User: The target is a response regulator transcription factor from the Patescibacteria group, possibly just one domain of it.

Target sequence: MLEIMQLALIVEDDSLLAETLSLALSQKGLKISTAHCLQTALELIKEQEFDLAIVDRVLPDGDGLQLVEELTSSAYQTRILVLTTQSEIIEKNKGLKLGADDYLSKPFNHQELMLRVNNLLAKQKIYSPQVITYKNLTLFPEICKLIINDQHSNLRPKETQILACLIYHRGLVVTDKVLIDFVWGDEGKTPIHRSLAVYIRRLRMALGLESERLKTIRGVGYCLS

Starting minibinder: NEEDEKELARRQLPLYIRILRRLIEKAENDPSVSEETKQQLRFLLGILEDFNEDDDVDFDIDRVREVLIRKIKRAKRNQQ

All structures and binding outcomes here are computed predictions, not laboratory measurements.

How does the binder fare with Lys71Arg and Arg74Lys, both in helix 3?

Reply: This mutant underperforms in silico. Arg71 keeps the lysine's contacts with target Leu16 and Thr20, but Lys74 lacks the arginine's salt bridge to target Asp14. Binder Arg63 also loses its bridge to target Glu19, so preserving charge does not preserve the ion pairs.

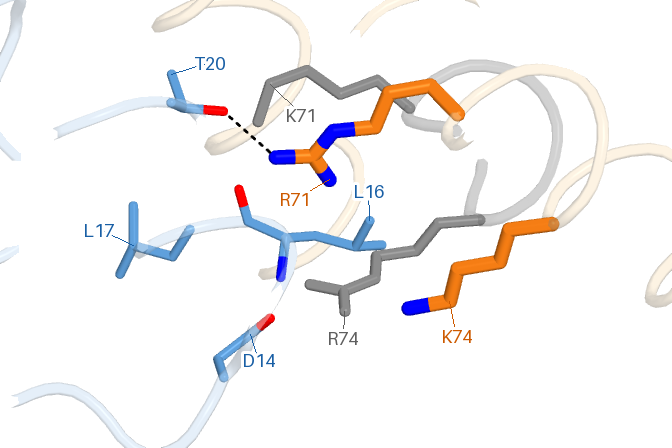
Lys71Arg and Arg74Lys near target Asp14, Leu16 and Thr20, with old side chains gray, new ones orange and target residues blue. Each close-up shows one of several predicted models, with close polar atoms joined by dashes; the text goes by what most predictions agree on, which may be fewer bonds.

User: What about Glu66Arg with Val67Ile, in the same helix?

Reply: The pair is predicted to stabilize the complex, and this mutant becomes the parent sequence. Position 66 has no lasting target contact either way. Ile67 rests against target Glu19 and Leu23 as valine does. Its extra carbon might improve the fit, but neither mutation is isolated here.

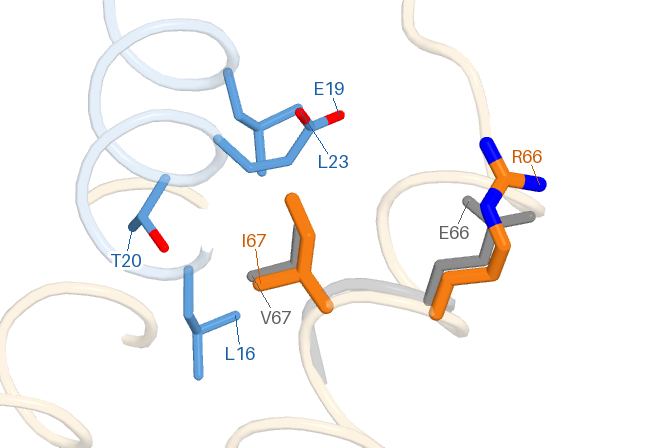
Val67Ile and Glu66Arg with target Leu16, Glu19, Thr20 and Leu23.

User: And Ile47Leu in helix 2, together with Arg70His in helix 3?

Reply: The mutant underperforms the parent sequence in silico. Leu47 retains the isoleucine's contacts with target Leu23, Ala24 and His110. His70 still touches target Leu16 but loses the hydrogen bond to Ser15, the likelier cost.

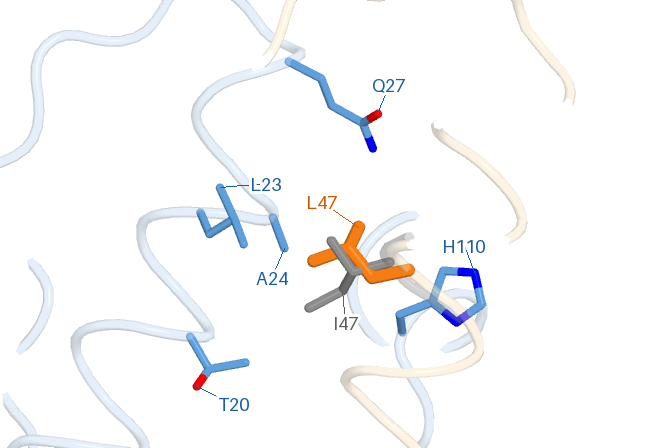
Ile47Leu beside target Leu23, Ala24 and His110.

User: What do Phe43Glu and Phe51Met do in helix 2?

Reply: They are predicted to destabilize the complex severely, leaving no reliable binding geometry. In the parent, Phe43 nestles among target Thr20, Leu21, Phe108, Asn109, His110 and Leu113, while Phe51 meets Leu23 and Gln27. Burying a carboxylate in that largely nonpolar pocket is probably costly, though Met51 may contribute.

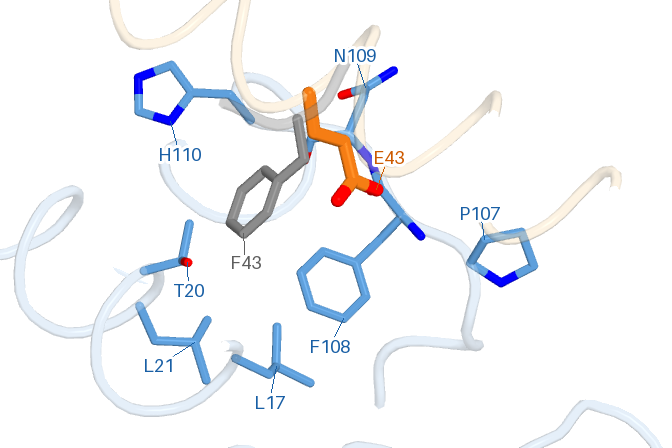
Phe43Glu overlaid on the parent's pose, among target Thr20, Leu21, Phe108 and His110.

User: What about Arg70Thr alone?

Reply: It underperforms in silico. Threonine keeps the contact with target Leu16 but loses the hydrogen bond to Ser15. With no other mutation involved, this suggests that arginine's long reach and polar tip matter.

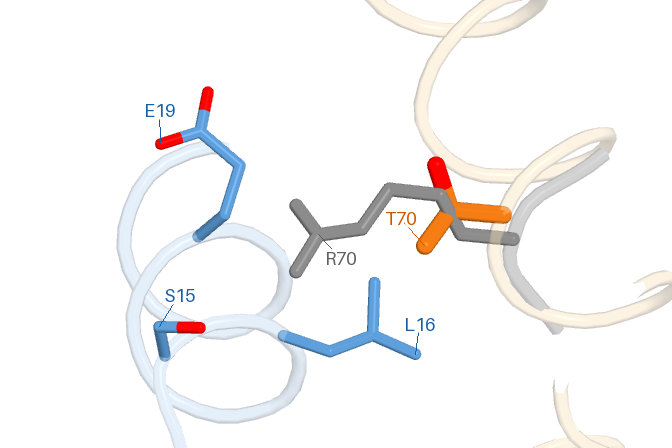
Arg70Thr near target Ser15, Leu16 and Glu19.

User: How about Phe43Leu with Arg74Met?

Reply: This combination is predicted to destabilize the complex. The smaller Leu43 no longer reaches target Leu21 or Leu113, and uncharged Met74 gives up both the Asp14 salt bridge and the Leu16 contact. The binder also settles into a different position.

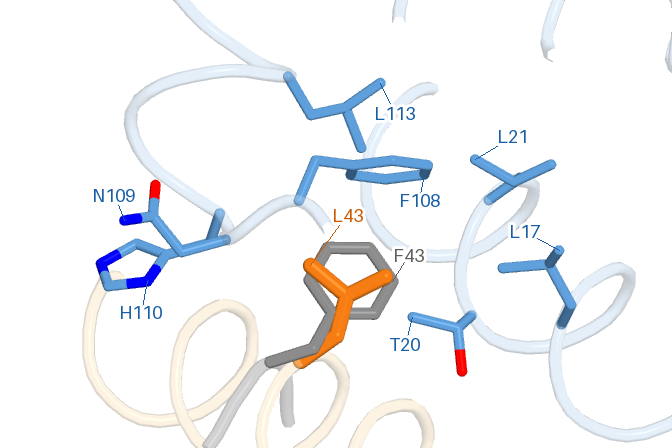
Phe43Leu among target Leu21, Phe108, His110 and Leu113.

User: And Glu7Arg in helix 1 with Asp50His in helix 2?

Reply: This mutant outperforms in silico and takes over as the parent sequence. Residue 7 makes no persistent target contact. His50 lies against target His110 without the aspartate's hydrogen bonds to it and Gln27, while binder Gln40 and Phe43 gain contact with target Leu17. That added packing may help, but the credit cannot be divided between the mutations.

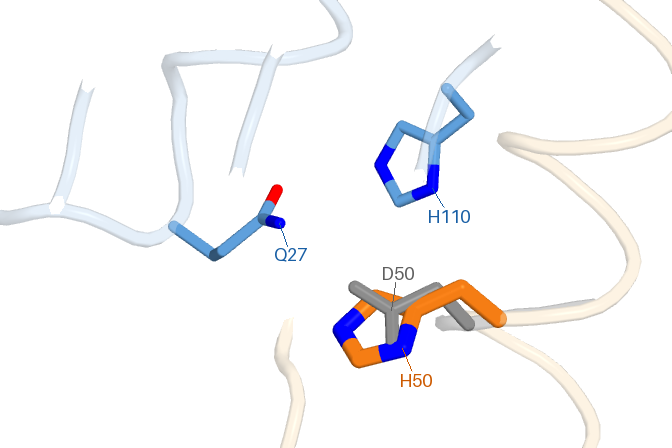
Asp50His beside target Gln27 and His110.

User: Does Asp54Asn, in a loop, change anything?

Reply: Predicted stability is essentially unchanged. Neither side chain engages the target steadily, so the charge seems unimportant. The parent sequence stays.

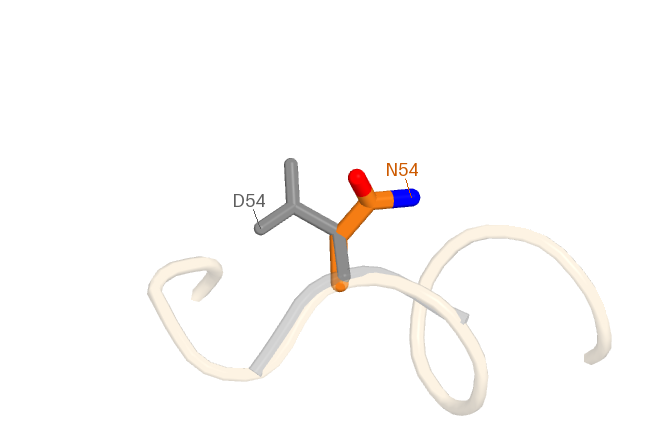
Asp54Asn, with no target residue close enough to draw.

User: What about Ile47Ala and Arg70Ile?

Reply: The mutant underperforms drastically in silico, and its placement on the target becomes uncertain. Alanine removes most of the side chain that meets target Leu23, Ala24 and His110, while isoleucine cannot replace arginine's hydrogen bond to Ser15. Both losses may count.

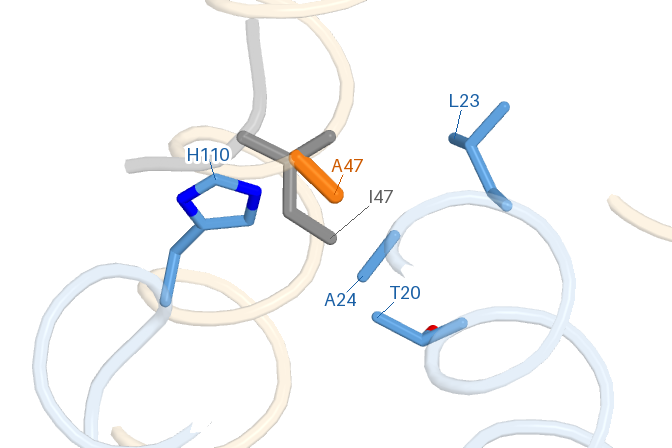
Ile47Ala near target Leu23, Ala24 and His110.

User: And Gly46Ala, in helix 2, with Arg70Gln?

Reply: Together they are predicted to destabilize the complex strongly. Ala46 rests against target His110, which glycine only grazes. Gln70 keeps target Leu16 but loses the bond to Ser15. These modest changes do not explain so large a drop.

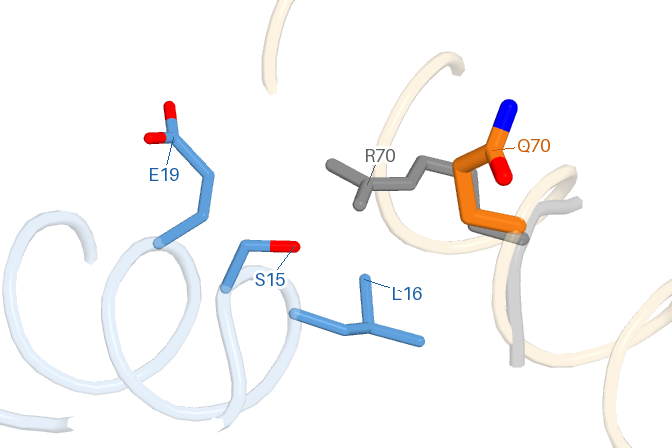
Arg70Gln near target Ser15, Leu16 and Glu19.

User: What does Lys71His do by itself?

Reply: It is predicted to stabilize the complex and joins the parent sequence. Histidine keeps the lysine's contact with target Leu16 and hydrogen bond to Thr20, though it packs less against Thr20. The contacts alone do not explain the gain; perhaps a compact, less flexible side chain is easier to hold in place.

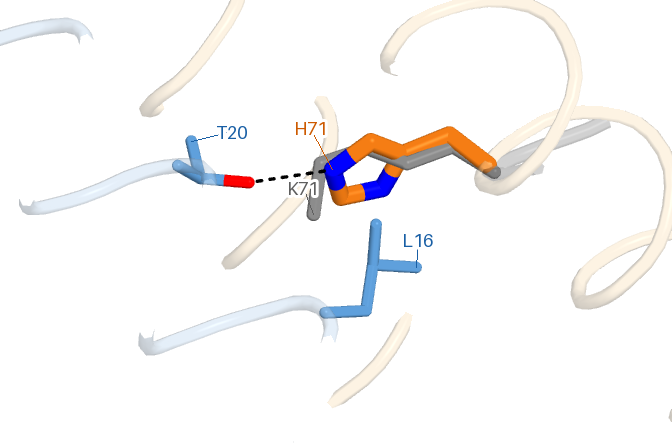
Lys71His beside target Leu16 and Thr20.

User: How about Arg42His in helix 2 and Asp55Pro in a loop?

Reply: The mutant ties with the parent in silico and is not kept. Neither position holds a target contact before or after.

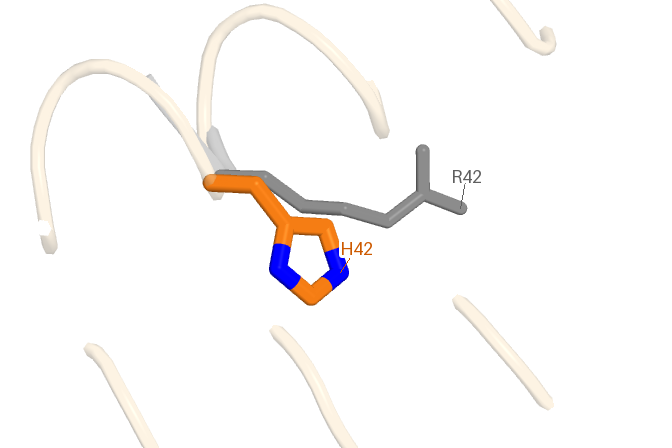
Arg42His, with no target residue near enough to show.

User: And Phe43Leu with His71Glu?

Reply: This mutant underperforms by a wide margin in silico. Leu43 loses target Leu17, Leu21 and Leu113. Glu71 drops the hydrogen bond to target Thr20, and binder Arg70 lets go of Ser15 and Leu16. A negative charge may be unwelcome near the target's acidic Asp14 and Glu19.

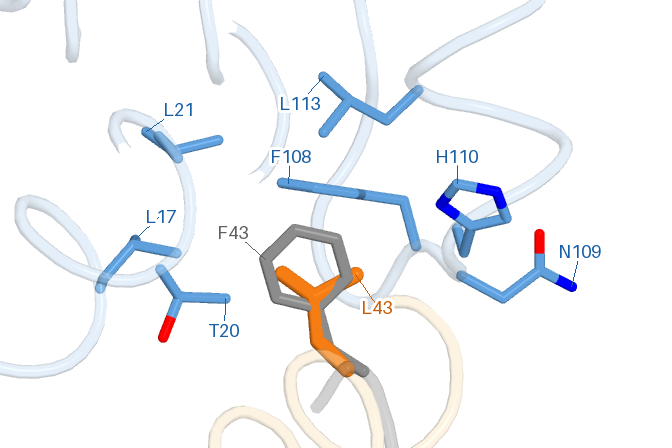
Phe43Leu with target Leu17, Leu21, Phe108 and Leu113.

User: What about Ile69Leu and Lys76Glu in helix 3?

Reply: They leave predicted stability about level, so the parent stands. Neither residue, old or new, stays in touch with the target.

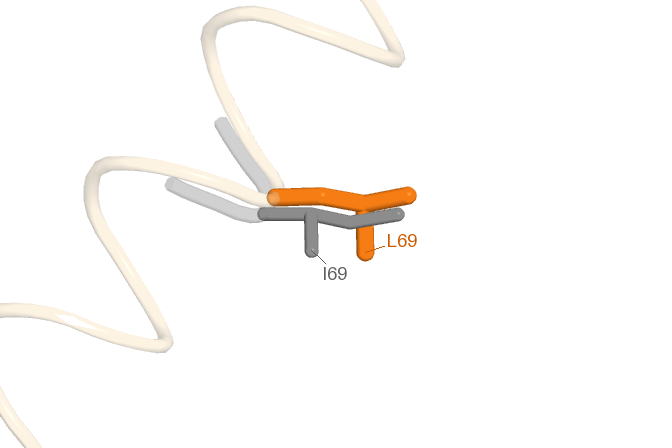
Ile69Leu, with no target residue in drawing range.

User: And Ile47Thr with Arg66Glu?

Reply: In silico, the mutant roughly matches the parent, which is retained. Thr47 keeps target Ala24 and His110 but loses Thr20 and Leu23, so a smaller branched residue seems tolerable. Restoring Glu66, which makes no steady contact, has no evident cost in this pairing.

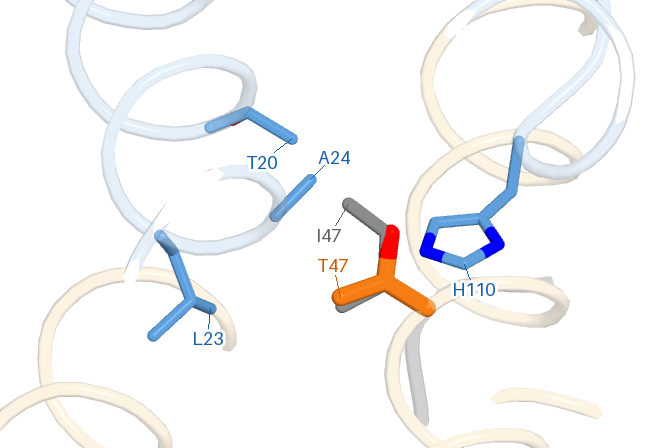
Ile47Thr near target Thr20, Leu23, Ala24 and His110.

User: What happens with Gln39Met, in helix 2, and Ile67Val?

Reply: The predicted complex is about as stable as before, and neither mutation is carried forward. Met39 touches target Pro107 as glutamine does, and Val67 keeps Glu19 and Leu23. Positions 66 and 67 have now each been reverted, alongside another mutation, without clear loss, so the source of their joint gain remains unresolved.

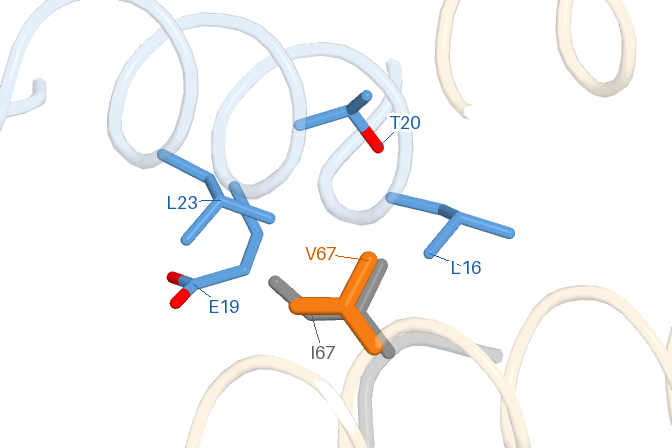
Ile67Val beside target Glu19 and Leu23.

User: How about Phe43Leu with Arg63Lys in helix 3?

Reply: This mutant performs on a par with the parent in silico, without replacing it. Lys63 preserves the hydrogen bond to target Ser22 and the contact with Leu23. Leu43 again loses target Leu17, Leu21 and Leu113, which suggests that the earlier Phe43Leu mutants suffer largely from Arg74Met and His71Glu, or from those combinations.

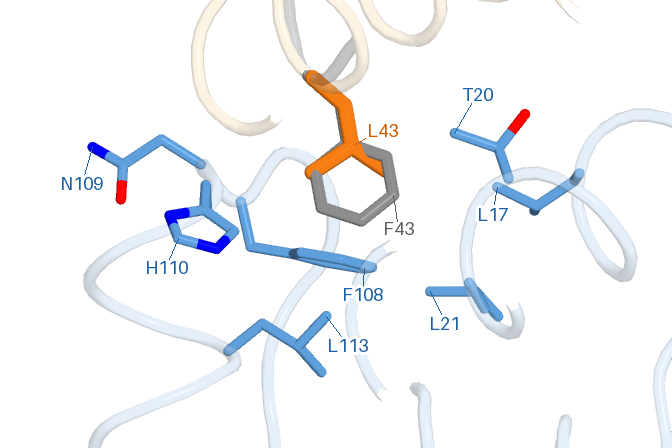
Phe43Leu amid target Leu17, Thr20, Leu21 and Leu113.

User: And Phe51Tyr with Arg70Phe?

Reply: A large destabilization of the complex is predicted. Tyr51 adds a hydrogen bond to the backbone of target Leu23 and touches Gln27. Phe70 keeps target Leu16 but forfeits the Ser15 bond and the salt bridge that the parent's Arg70 makes with Glu19. Binder His71 also loses its bond to target Thr20. These polar losses plausibly outweigh the new bond.

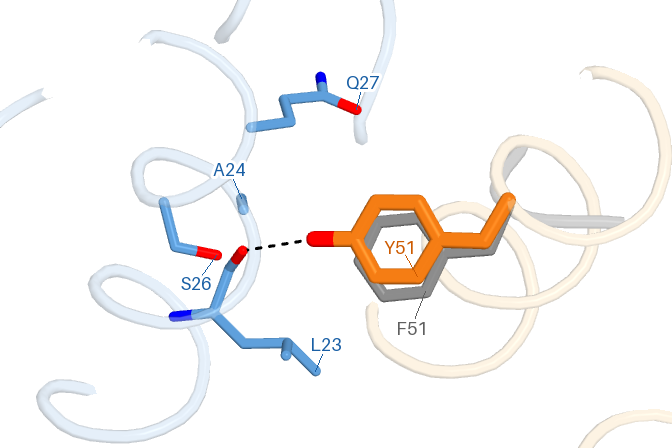
Phe51Tyr near target Leu23, Ala24, Ser26 and Gln27.

User: Which design is best overall, and what does this target want?

Reply: The best carries Glu7Arg, Asp50His, Glu66Arg, Val67Ile and Lys71His. It far outperforms the starting binder in silico, with a confidently modelled interface.

Final sequence: NEEDEKRLARRQLPLYIRILRRLIEKAENDPSVSEETKQQLRFLLGILEHFNEDDDVDFDIDRVRRILIRHIKRAKRNQQ

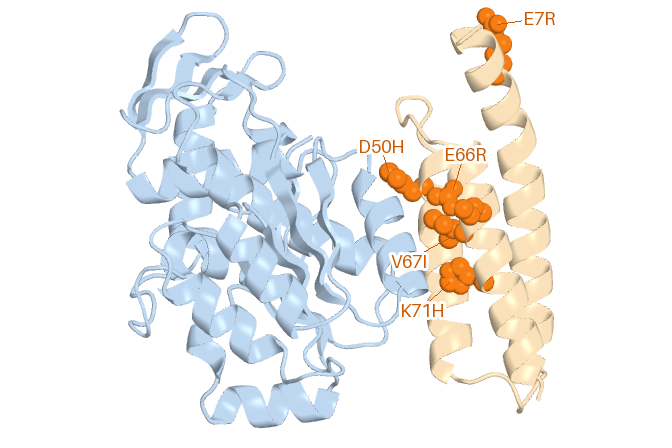
The final complex, target pale blue and binder pale orange, with side chains that differ from the start as orange spheres.

On binder helix 2, the predictions favor a hydrophobic residue at 43, in the pocket around target Leu21, Phe108 and Leu113. Phenylalanine reaches furthest, and leucine can suffice. Ile47 and Phe51 cover target Leu23, with threonine tolerated at 47, and His50 rests against target His110.

On helix 3, they favor long or ring-shaped polar side chains that lie across target Leu16 while bonding to its neighbors: Arg70 to Ser15 and Glu19, His71 to Thr20, and Arg74 to Asp14. Arginine or lysine at 63 serves target Ser22, and isoleucine or valine at 67 meets Leu23.

The predictions argue most consistently against replacing Arg70, since every mutant that does so underperforms. On the weaker evidence of paired mutations, they also disfavor glutamate at 43 or 71, alanine at 47, and giving up Arg74.